Side-chain recognition between an antibody Fv and a small cysteine-rich domain

A phenylalanine, the first of an adjacent pair in a loop, marked the site on a bacterial cysteine-rich small domain-containing protein against which an antibody Fv was varied. All structures and outcomes here were predicted by computation, and none was tested experimentally.

Target sequence: MNYKFNQNKNCEFFPCHKMENTENFNCLFCYCPLYMLGNECGGKYKYTAGGIKDCSDCILPHIKDVGYDHIQKKMMEVIEIVRNEHLKEIGEEDKIISLK

Starting Fv: VH: EVKLVESGGGLVQPGGSLTLSCATSGFTFSDHWFYWVRQTPEKRLEWVAYIIDDGSYKYYSDAVKGRFTISRDNAKNTLFLQMSRLKSEDTAVYYCARDHSDDEEYWGQGTSVTVSS VL: DVVMTQTPLSLPVSLGDQASISCRSSQSAYRPHFVDYLHWYLQKPGQSPKLLIYKADYRASGVPDRFSGSGSGTDFTLKISRVEAEDLGVYFCSQETPKRRITFGGGTKLEIK

A model of the two together, with the target as the first chain:
């Protein structure tokens, strides 16, 4: 399905990760949407001395099909964070529910 | 033990050609990306060329593009730099380097290239 | 073209001193994967350069904790908290830029007063 996969071979950094089969390298999630999940993203990460979450060795979001499915499943957690922060800002914390 | 050993340097006239070799051992060569860097007589470090693990992508500095060719033979664990149309500004010590994949990076001891009439 | 400027060019010290070396770049080292691709190397006399710090603040294998890197974007610093004799040599910063290009700074010589 075309909307689930995008490979930009003209990118000046392509391939930007070491992966065994570059034909399956998905660029759709170049900036991983799960970054704000911190340690709960399910990917490979470490922290710099300055506390920056470093995803430069993570290939999970780039794996064709497997990475797409993982991100789709985890996006509910991202949505919950944003929704709950907004509800707190507008004084409607009573609408905050656990989605899992 | 990880080893990288450059060879093939020497004295050459302007317009001449040389091929440098980088023999490696102590690791799985085909898993790694490599580059060539040269150190000028003024001790400046200049990147020359870069090659990924299967050789399908190669990158060159503007100073050598069109004159130098980087290549690798994964069966022989060897990296190459074919140099042509050499100029006096190509005079340097040439190092091969295994790009770091974690907290380690390895450079060879270098091979000297002198381009002089 | 990317220009990497190191200051100072020469840094005379006494053993036990703190040392600080600056690297400035005309192009941000920041990459889409949320880290700066700026590295530091030490070249001791008669040796090839060796990786010291990678991605701005990670210490390479075997590098003592008296070495630390900091900075982001275009301005980076290498600090040595207590200089020892084995630290003497020339320090280079480098940046990986688009199309896998690598640019090195001009070097900083750390030497005894």
């Amino acid at each position: 399905m075309n909307y689930k996969f995008n490979q930009n071979k003209n990118c000046e950094f392509f391939p930007c990760h070491k992966m065994e089969n570059t034909e399956n390298f998905n660029c759709l999630f170049c900036y991983c949407p799960l970054y704000m999940l911190g340690n709960e993203c399910g990917g490979k990460y470490k922290y710099t001395a300055g506390g920056i979450k470093d995803c430069s060795d993570c290939i999970l979001p780039h794996i064709k099909d497997v990475g797409y499915d993982h991100i789709q499943k985890k996006m509910m957690e991202v949505i919950e964070i944003v929704r709950n922060e907004h509800l707190k800002e507008i004084g409607e914390e009573d609408k905050i529910i656990s989605l899992k | 033990e990880v080893k990288l050993v450059e060879s093939g340097g020497g004295l050459v006239q302007p317009g001449g050609s040389l091929t440098l070799s980088c023999a490696t051992s102590g690791f799985t060569f085909s898993d790694h990306w490599f580059y060539w860097v040269r150190q000028t007589p003024e001790k400046r470090l200049e990147w020359v060329a870069y090659i990924i693990d299967d050789g399908s992508y190669k990158y060159y500095s503007d100073a050598v593009k069109g004159r130098f060719t980087i290549s690798r033979d994964n069966a022989k664990n060897t990296l190459f730099l074919q140099m042509s149309r050499l100029k006096s500004e190509d005079t340097a010590v040439y190092y091969c380097a295994r790009d770091h994949s974690d907290d380690e990076e390895y450079w060879g001891q270098g091979t000297s290239v002198t381009v002089s009439s | 073209d990317v220009v990497m400027t190191q200051t100072p060019l020469s840094l005379p010290v006494s053993l036990g001193d703190q040392a600080s070396i600056s690297c400035r770049s005309s192009q941000s080292a920041y990459r889409p994967h949320f880290v700066d691709y700026l590295h530091w190397y030490l070249q001791k006399p008669g040796q090839s350069p060796k990786l010291l710090i990678y991605k701005a603040d990670y210490r390479a294998s075997g590098v003592p904790d008296r070495f630390s890197g900091s900075g982001s974007g275009t301005d980076f610093t290498l600090k040595i908290s207590r200089v020892e004799a084995e630290d003497l040599g020339v320090y280079f910063c480098s940046q990986e830029t688009p199309k896998r290009r690598i640019t090195f700074g001009g070097g900083t010589k750390l030497e005894i007063k």

Numbering runs sequentially along each chain. Antibody residues are labelled heavy-chain or light-chain, and all others belong to the target. Each trial was made on, and compared with, the incumbent, the best design so far.

The first trial put tryptophan in place of heavy-chain Tyr57 and arginine in place of light-chain Lys99. The predicted verdict was unchanged binding. The tyrosine, in CDR-H2, had rested on Phe14 and Pro15, whereas tryptophan only grazed Lys9. Arginine, in CDR-L3, kept the lysine's packing and backbone hydrogen bond with Glu12. Neither substitution was retained.

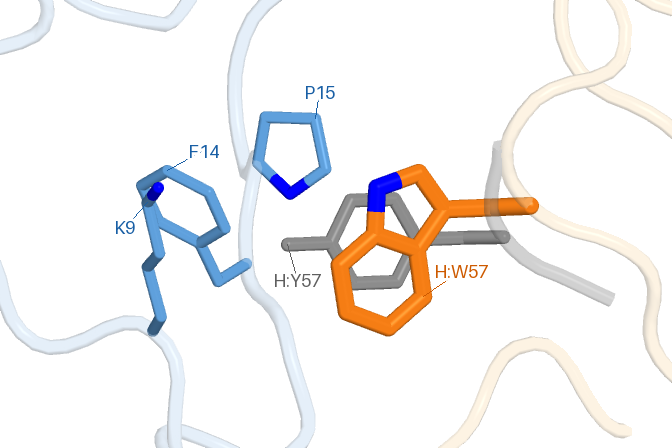
Tryptophan in place of heavy-chain Tyr57 near Lys9, Phe14 and Pro15, with the old side chain gray, the new one orange and target residues blue. The close-ups each come from a single predicted structure, whose polar contacts are dashed; the description keeps to bonds found in a majority of the models.

Lysine in place of heavy-chain Tyr57, with phenylalanine in place of both heavy-chain Ser101 and light-chain Tyr58, left the modelled antibody about as potent a binder. Both new heavy-chain residues made only glancing contact. Light-chain Phe58, lacking a hydroxyl, lost the hydrogen bond to Asp54 but added Tyr47 to its packing on Lys46, Thr48 and Asp54, possibly an even exchange. The incumbent stood.

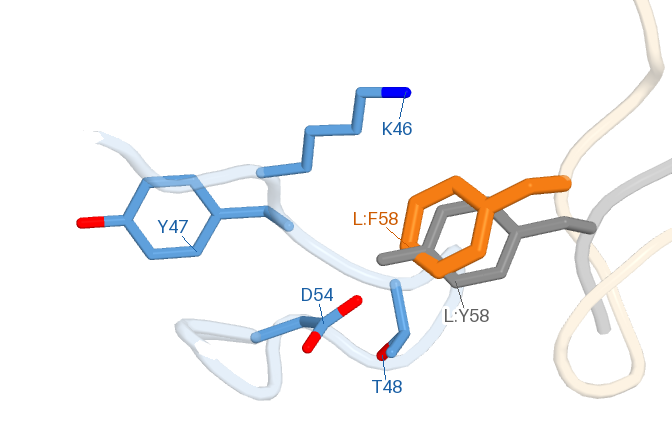
Phenylalanine in place of light-chain Tyr58, with Lys46, Tyr47, Thr48 and Asp54.

With phenylalanine in place of light-chain Arg31 and tyrosine in place of light-chain Arg100, the antibody was predicted to bind about as tightly, and both were set aside. The phenylalanine lay against Phe13 as arginine had. The tyrosine preserved hydrogen bonds to the backbone of Phe13 and Pro15 and added packing from Phe13 to Pro15, without evident reward.

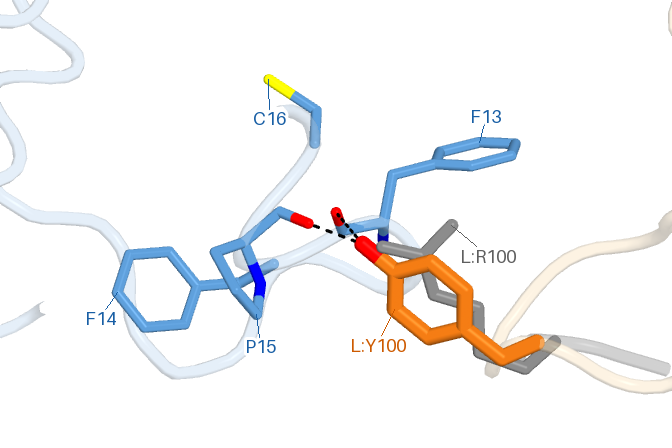
Tyrosine in place of light-chain Arg100, beside Phe13, Phe14, Pro15 and Cys16.

Serine in place of heavy-chain Asp31, glycine in place of light-chain Thr97 and arginine in place of light-chain Lys99 together improved predicted binding, and all were carried forward. The contacts did not explain why. Heavy-chain position 31 still had no steady partner, glycine skimmed Phe13 as threonine had, and arginine held Glu12 as lysine had. No one substitution could be credited.

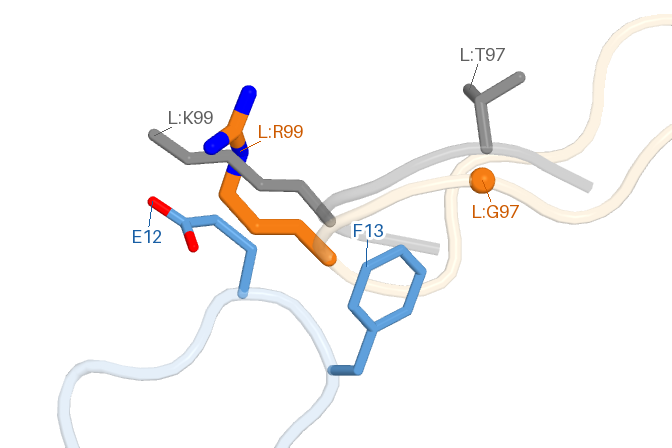
Arginine in place of light-chain Lys99 and glycine in place of light-chain Thr97, near Glu12 and Phe13.

The variant with histidine in place of light-chain Pro32 had a computed grip little different from the incumbent's and was not kept. This CDR-L1 proline had packed against Cys30 and Tyr31, and histidine retained only Tyr31. A new salt bridge from heavy-chain Asp102 to Lys44 may have compensated.

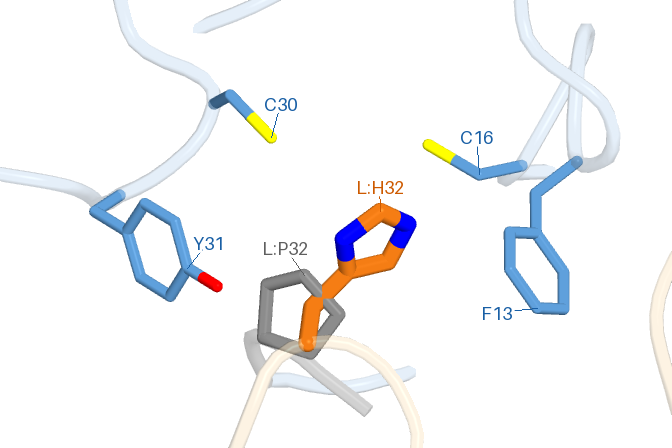
Histidine in place of light-chain Pro32, with Phe13, Cys16, Cys30 and Tyr31.

For glutamine in place of heavy-chain Asp102, with tyrosine in place of both light-chain Gly97 and Pro98, the predicted verdict was reduced binding. Glutamine removed a like charge near the target's Asp57 but scarcely reached Lys44. The tyrosines merely repeated the old contacts with Glu12 and Phe13, while light-chain Phe34 came away from the helix residue Tyr35. Adjacent bulky rings may have unsettled the fit, though the cause was not isolated. The set was dropped.

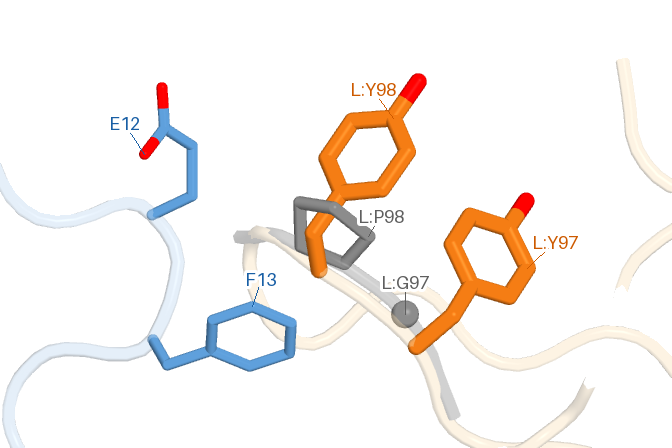
Tyrosine in place of light-chain Pro98 and Gly97, beside Glu12 and Phe13.

Valine in place of light-chain Pro98 left the antibody about equally potent in prediction and was not adopted. It covered Glu12 and Phe13 as proline had, suggesting that another compact, nonpolar side chain could serve here.

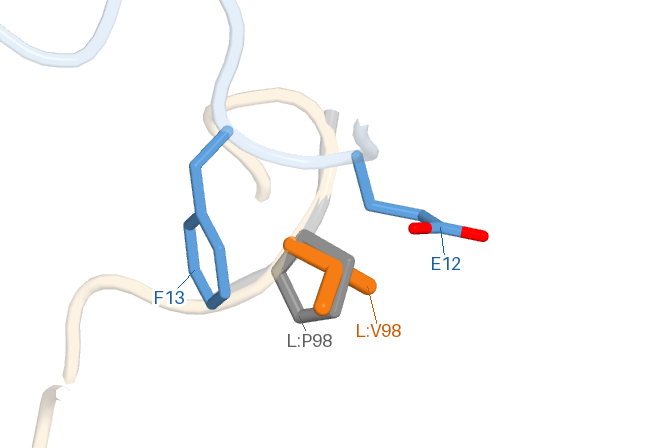
Valine in place of light-chain Pro98, next to Glu12 and Phe13.

With alanine in place of heavy-chain Asp53, the antibody was predicted to bind more tightly. The aspartate, in CDR-H2, had made no lasting contact. Alanine packed against Glu20, as now did heavy-chain Ser31, and heavy-chain Asp54 formed hydrogen bonds with the side chain and backbone of Thr22. Removing a negative charge near a glutamate probably let the loops settle together. This variant became the incumbent.

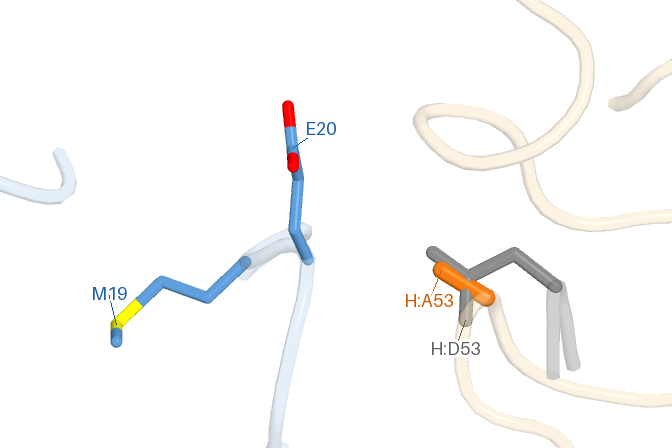
Alanine in place of heavy-chain Asp53, with Met19 and Glu20.

Phenylalanine in place of heavy-chain Tyr59 had little effect on predicted binding and was passed over. Without the hydroxyl, the hydrogen bond to the Phe14 backbone vanished, as did that from light-chain Arg100 to Phe13. Fresh packing of heavy-chain Ile52 on Thr22 may have offset these losses.

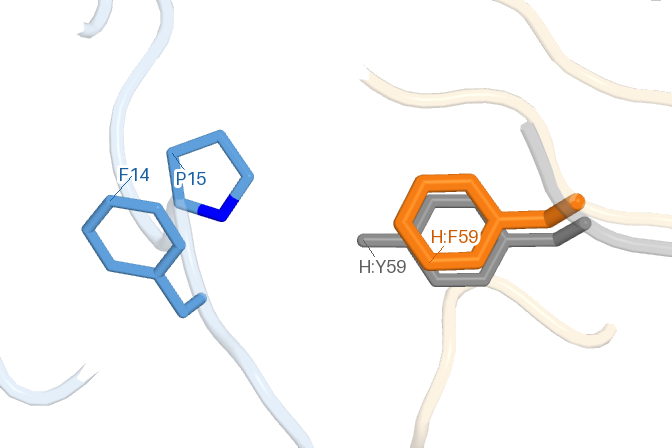
Phenylalanine in place of heavy-chain Tyr59, near Phe14 and Pro15.

The variant with leucine in place of light-chain His33 had much the same modelled grip, and histidine stayed. In this incumbent the histidine only brushed Tyr31, and leucine only brushed Cys30, so little was exchanged.

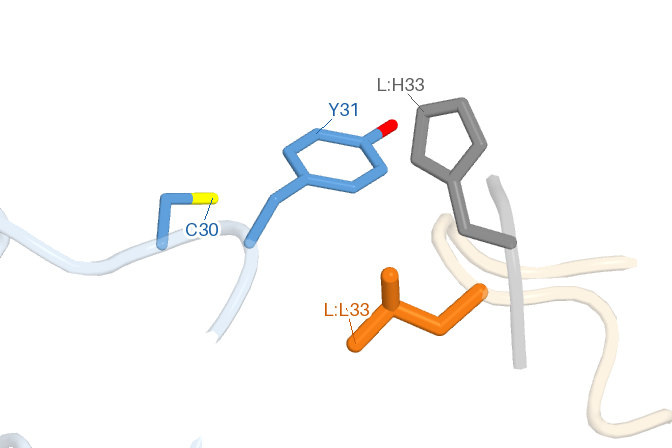
Leucine in place of light-chain His33, near Cys30 and Tyr31.

For arginine in place of heavy-chain Ser30 and glutamate in place of light-chain Asp57, the computed verdict was improved binding, and both entered the incumbent. Arginine, like serine, hardly met Glu20, though its charge may have suited that neighbour. The longer glutamate, in CDR-L2, kept the hydrogen bond to the Ala49 backbone and took up packing on Thr48, which light-chain Tyr58 relinquished. Light-chain Arg99 lost a salt bridge to Glu12, so the contacts explained the gain only partly, and neither substitution was tested alone.

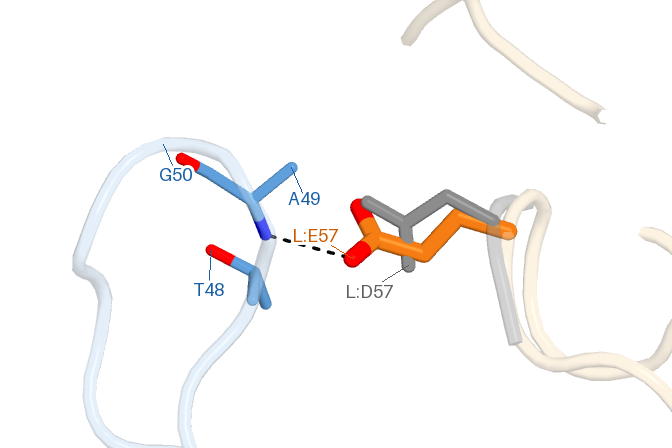
Glutamate in place of light-chain Asp57, with Thr48, Ala49 and Gly50.

Glutamine in place of heavy-chain Ser56 left predicted potency essentially level and was discarded. The short serine had hydrogen-bonded to Thr22, which glutamine only skirted. Heavy-chain Tyr57 came to rest on that threonine, perhaps making up the difference.

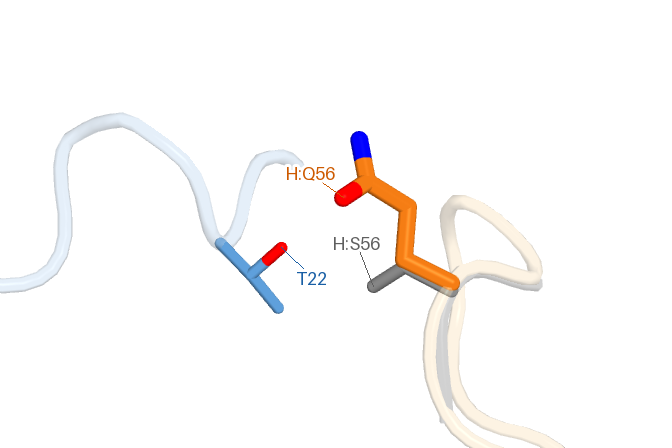
Glutamine in place of heavy-chain Ser56, beside Thr22.

With phenylalanine in place of heavy-chain Tyr59, now on the newer incumbent, the antibody was predicted to bind about as tightly. The bond to the Phe14 backbone again disappeared, while heavy-chain Tyr57 gained contact with Thr22. The hydroxyl seemed dispensable, but tyrosine remained.

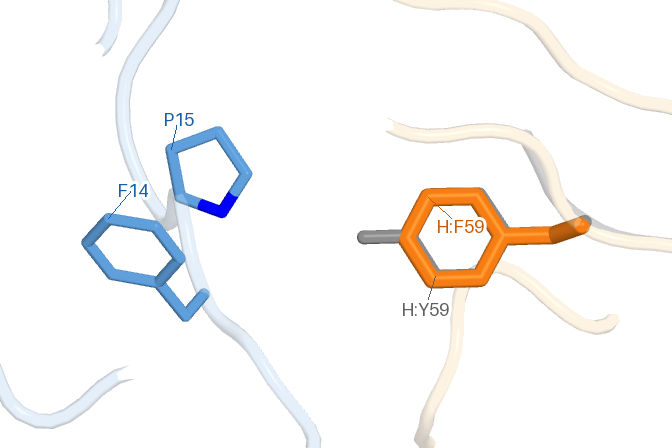
Phenylalanine in place of heavy-chain Tyr59, with Phe14 and Pro15.

Isoleucine in place of heavy-chain Ser31 had no appreciable effect on computed binding and was not taken up. The CDR-H1 serine had both packed against Glu20 and hydrogen-bonded to it. Isoleucine could only pack, which apparently sufficed.

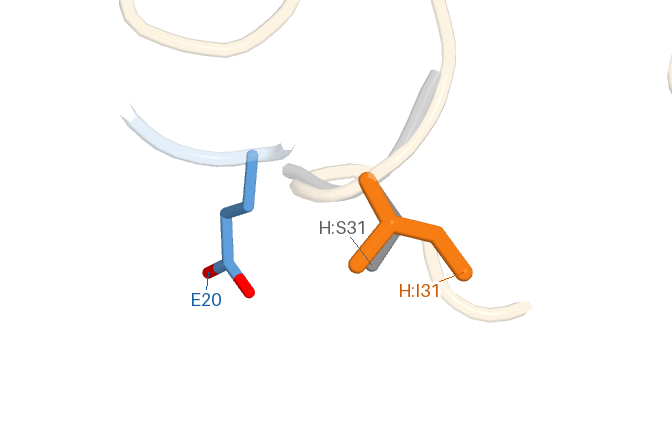
Isoleucine in place of heavy-chain Ser31, next to Glu20.

The variant with leucine in place of heavy-chain Tyr57 had a predicted grip no tighter or looser than before, and the incumbent held. Leucine lay on Phe14 as tyrosine had, suggesting that an aromatic ring was unnecessary.

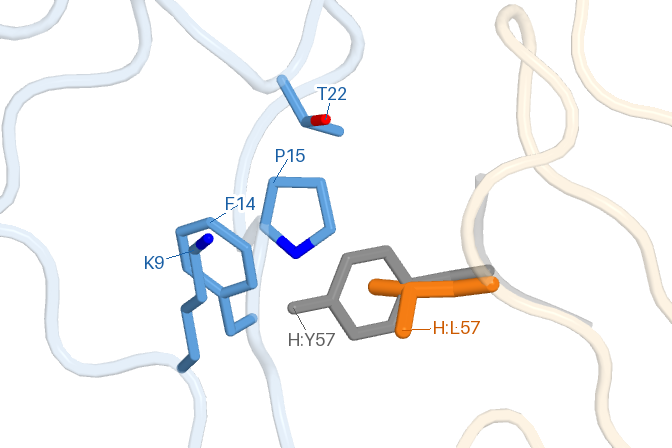
Leucine in place of heavy-chain Tyr57, with Lys9, Phe14, Pro15 and Thr22.

For arginine in place of heavy-chain Ser101, the modelled verdict was unchanged binding, so serine was retained. That CDR-H3 serine had glanced off Lys18 and the target's Asp57. Arginine hydrogen-bonded to the Lys18 backbone, but bringing positive charge near a lysine may have cancelled the benefit.

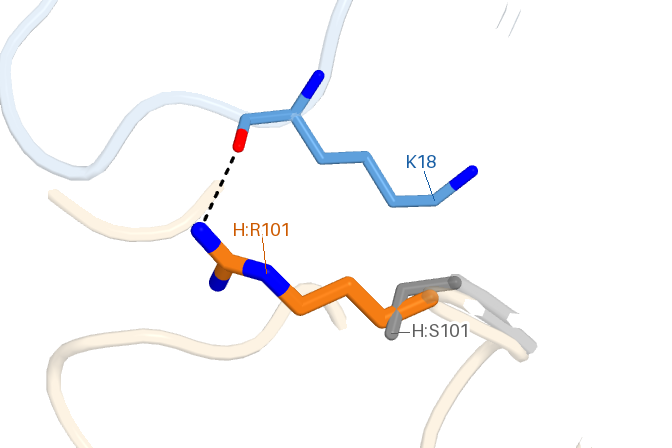
Arginine in place of heavy-chain Ser101, beside Lys18.

Arginine in place of heavy-chain Ala53, asparagine in place of heavy-chain Ser101 and isoleucine in place of light-chain His33 made the antibody a weaker binder in prediction, and none survived. Arginine packed on Met19 and Glu20 and bonded to their backbone, but heavy-chain Ser31 lost its packing on Glu20, and heavy-chain Asp54 and Ser56 lost hydrogen bonds to Thr22. Asparagine found no steady partner. Isoleucine kept Tyr31 but gave up the packing and hydrogen bond that histidine by then made with Cys30. The long arginine may have displaced its neighbours, although it was never tried alone.

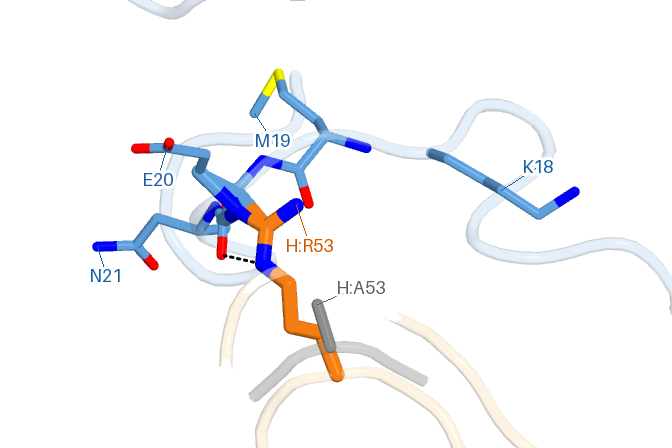
Arginine in place of heavy-chain Ala53, with Lys18, Met19, Glu20 and Asn21.

With arginine in place of heavy-chain Tyr57, methionine in place of light-chain Phe34 and tryptophan in place of light-chain Tyr58, the antibody was expected to bind about as tightly, and the incumbent remained. Arginine stayed on Phe14 and bonded to the Lys9 backbone. Methionine abandoned Tyr35 and Ile52, while tryptophan traded the hydrogen bond to Asp54 for broader cover of the strand from Lys46 to Thr48. Gains and losses may have balanced.

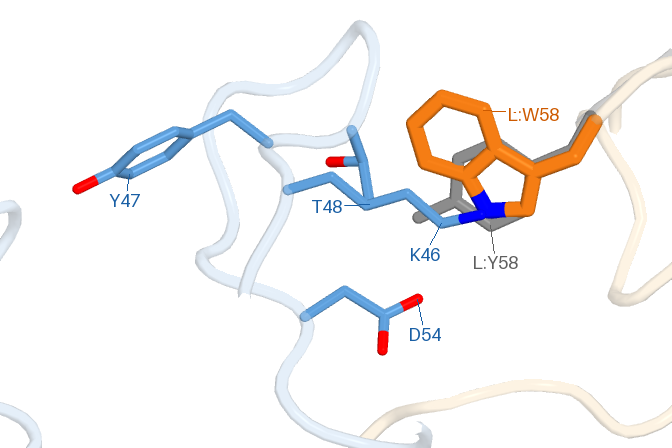
Tryptophan in place of light-chain Tyr58, with Lys46, Tyr47, Thr48 and Asp54.

The best design overall therefore carried heavy-chain Arg30, Ser31 and Ala53 and light-chain Glu57, Gly97 and Arg99. Its predicted binding was far better than that of the starting Fv, though confidence in the modelled interface was only moderate.

Final Fv: VH: EVKLVESGGGLVQPGGSLTLSCATSGFTFRSHWFYWVRQTPEKRLEWVAYIIADGSYKYYSDAVKGRFTISRDNAKNTLFLQMSRLKSEDTAVYYCARDHSDDEEYWGQGTSVTVSS VL: DVVMTQTPLSLPVSLGDQASISCRSSQSAYRPHFVDYLHWYLQKPGQSPKLLIYKAEYRASGVPDRFSGSGSGTDFTLKISRVEAEDLGVYFCSQEGPRRRITFGGGTKLEIK

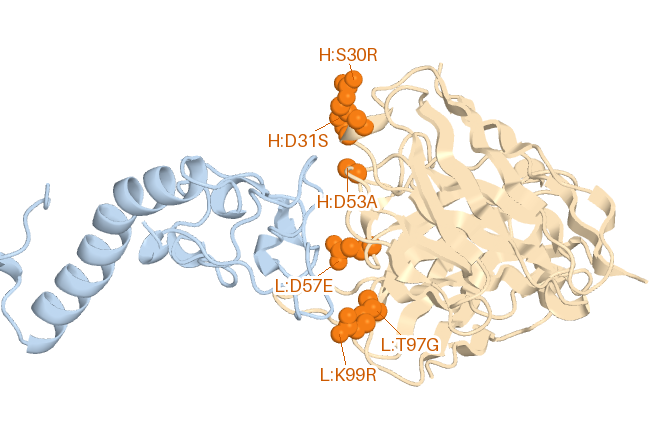
The whole final complex, with the target pale blue, the antibody pale orange and side chains that differ from the start as orange spheres.

On this target, the predictions favored covering the loop from Glu12 to Pro15 with nonpolar surface and backbone hydrogen bonds. Heavy-chain Trp33 and Ile52 lay on Pro15, light-chain position 98 accepted proline or valine, and light-chain position 100 bonded through either arginine or tyrosine. Charged partners recurred around this loop, although none was tested in isolation: heavy-chain Asp99 for Lys18, heavy-chain Asp102 for Lys44, and light-chain Lys55 for the target's Asp57. Along the strands, the models held an acidic light-chain residue 57 at Thr48 and Ala49 and an aromatic light-chain residue 58 on Lys46.

The clearest predicted preference was for a small, uncharged residue at heavy-chain position 53, facing Glu20, which left polar neighbours free to reach Thr22. The predictions argued against aspartate there and, less certainly, against arginine there or paired bulky rings at light-chain positions 97 and 98. Larger side chains and added contacts did not by themselves bring better predicted binding.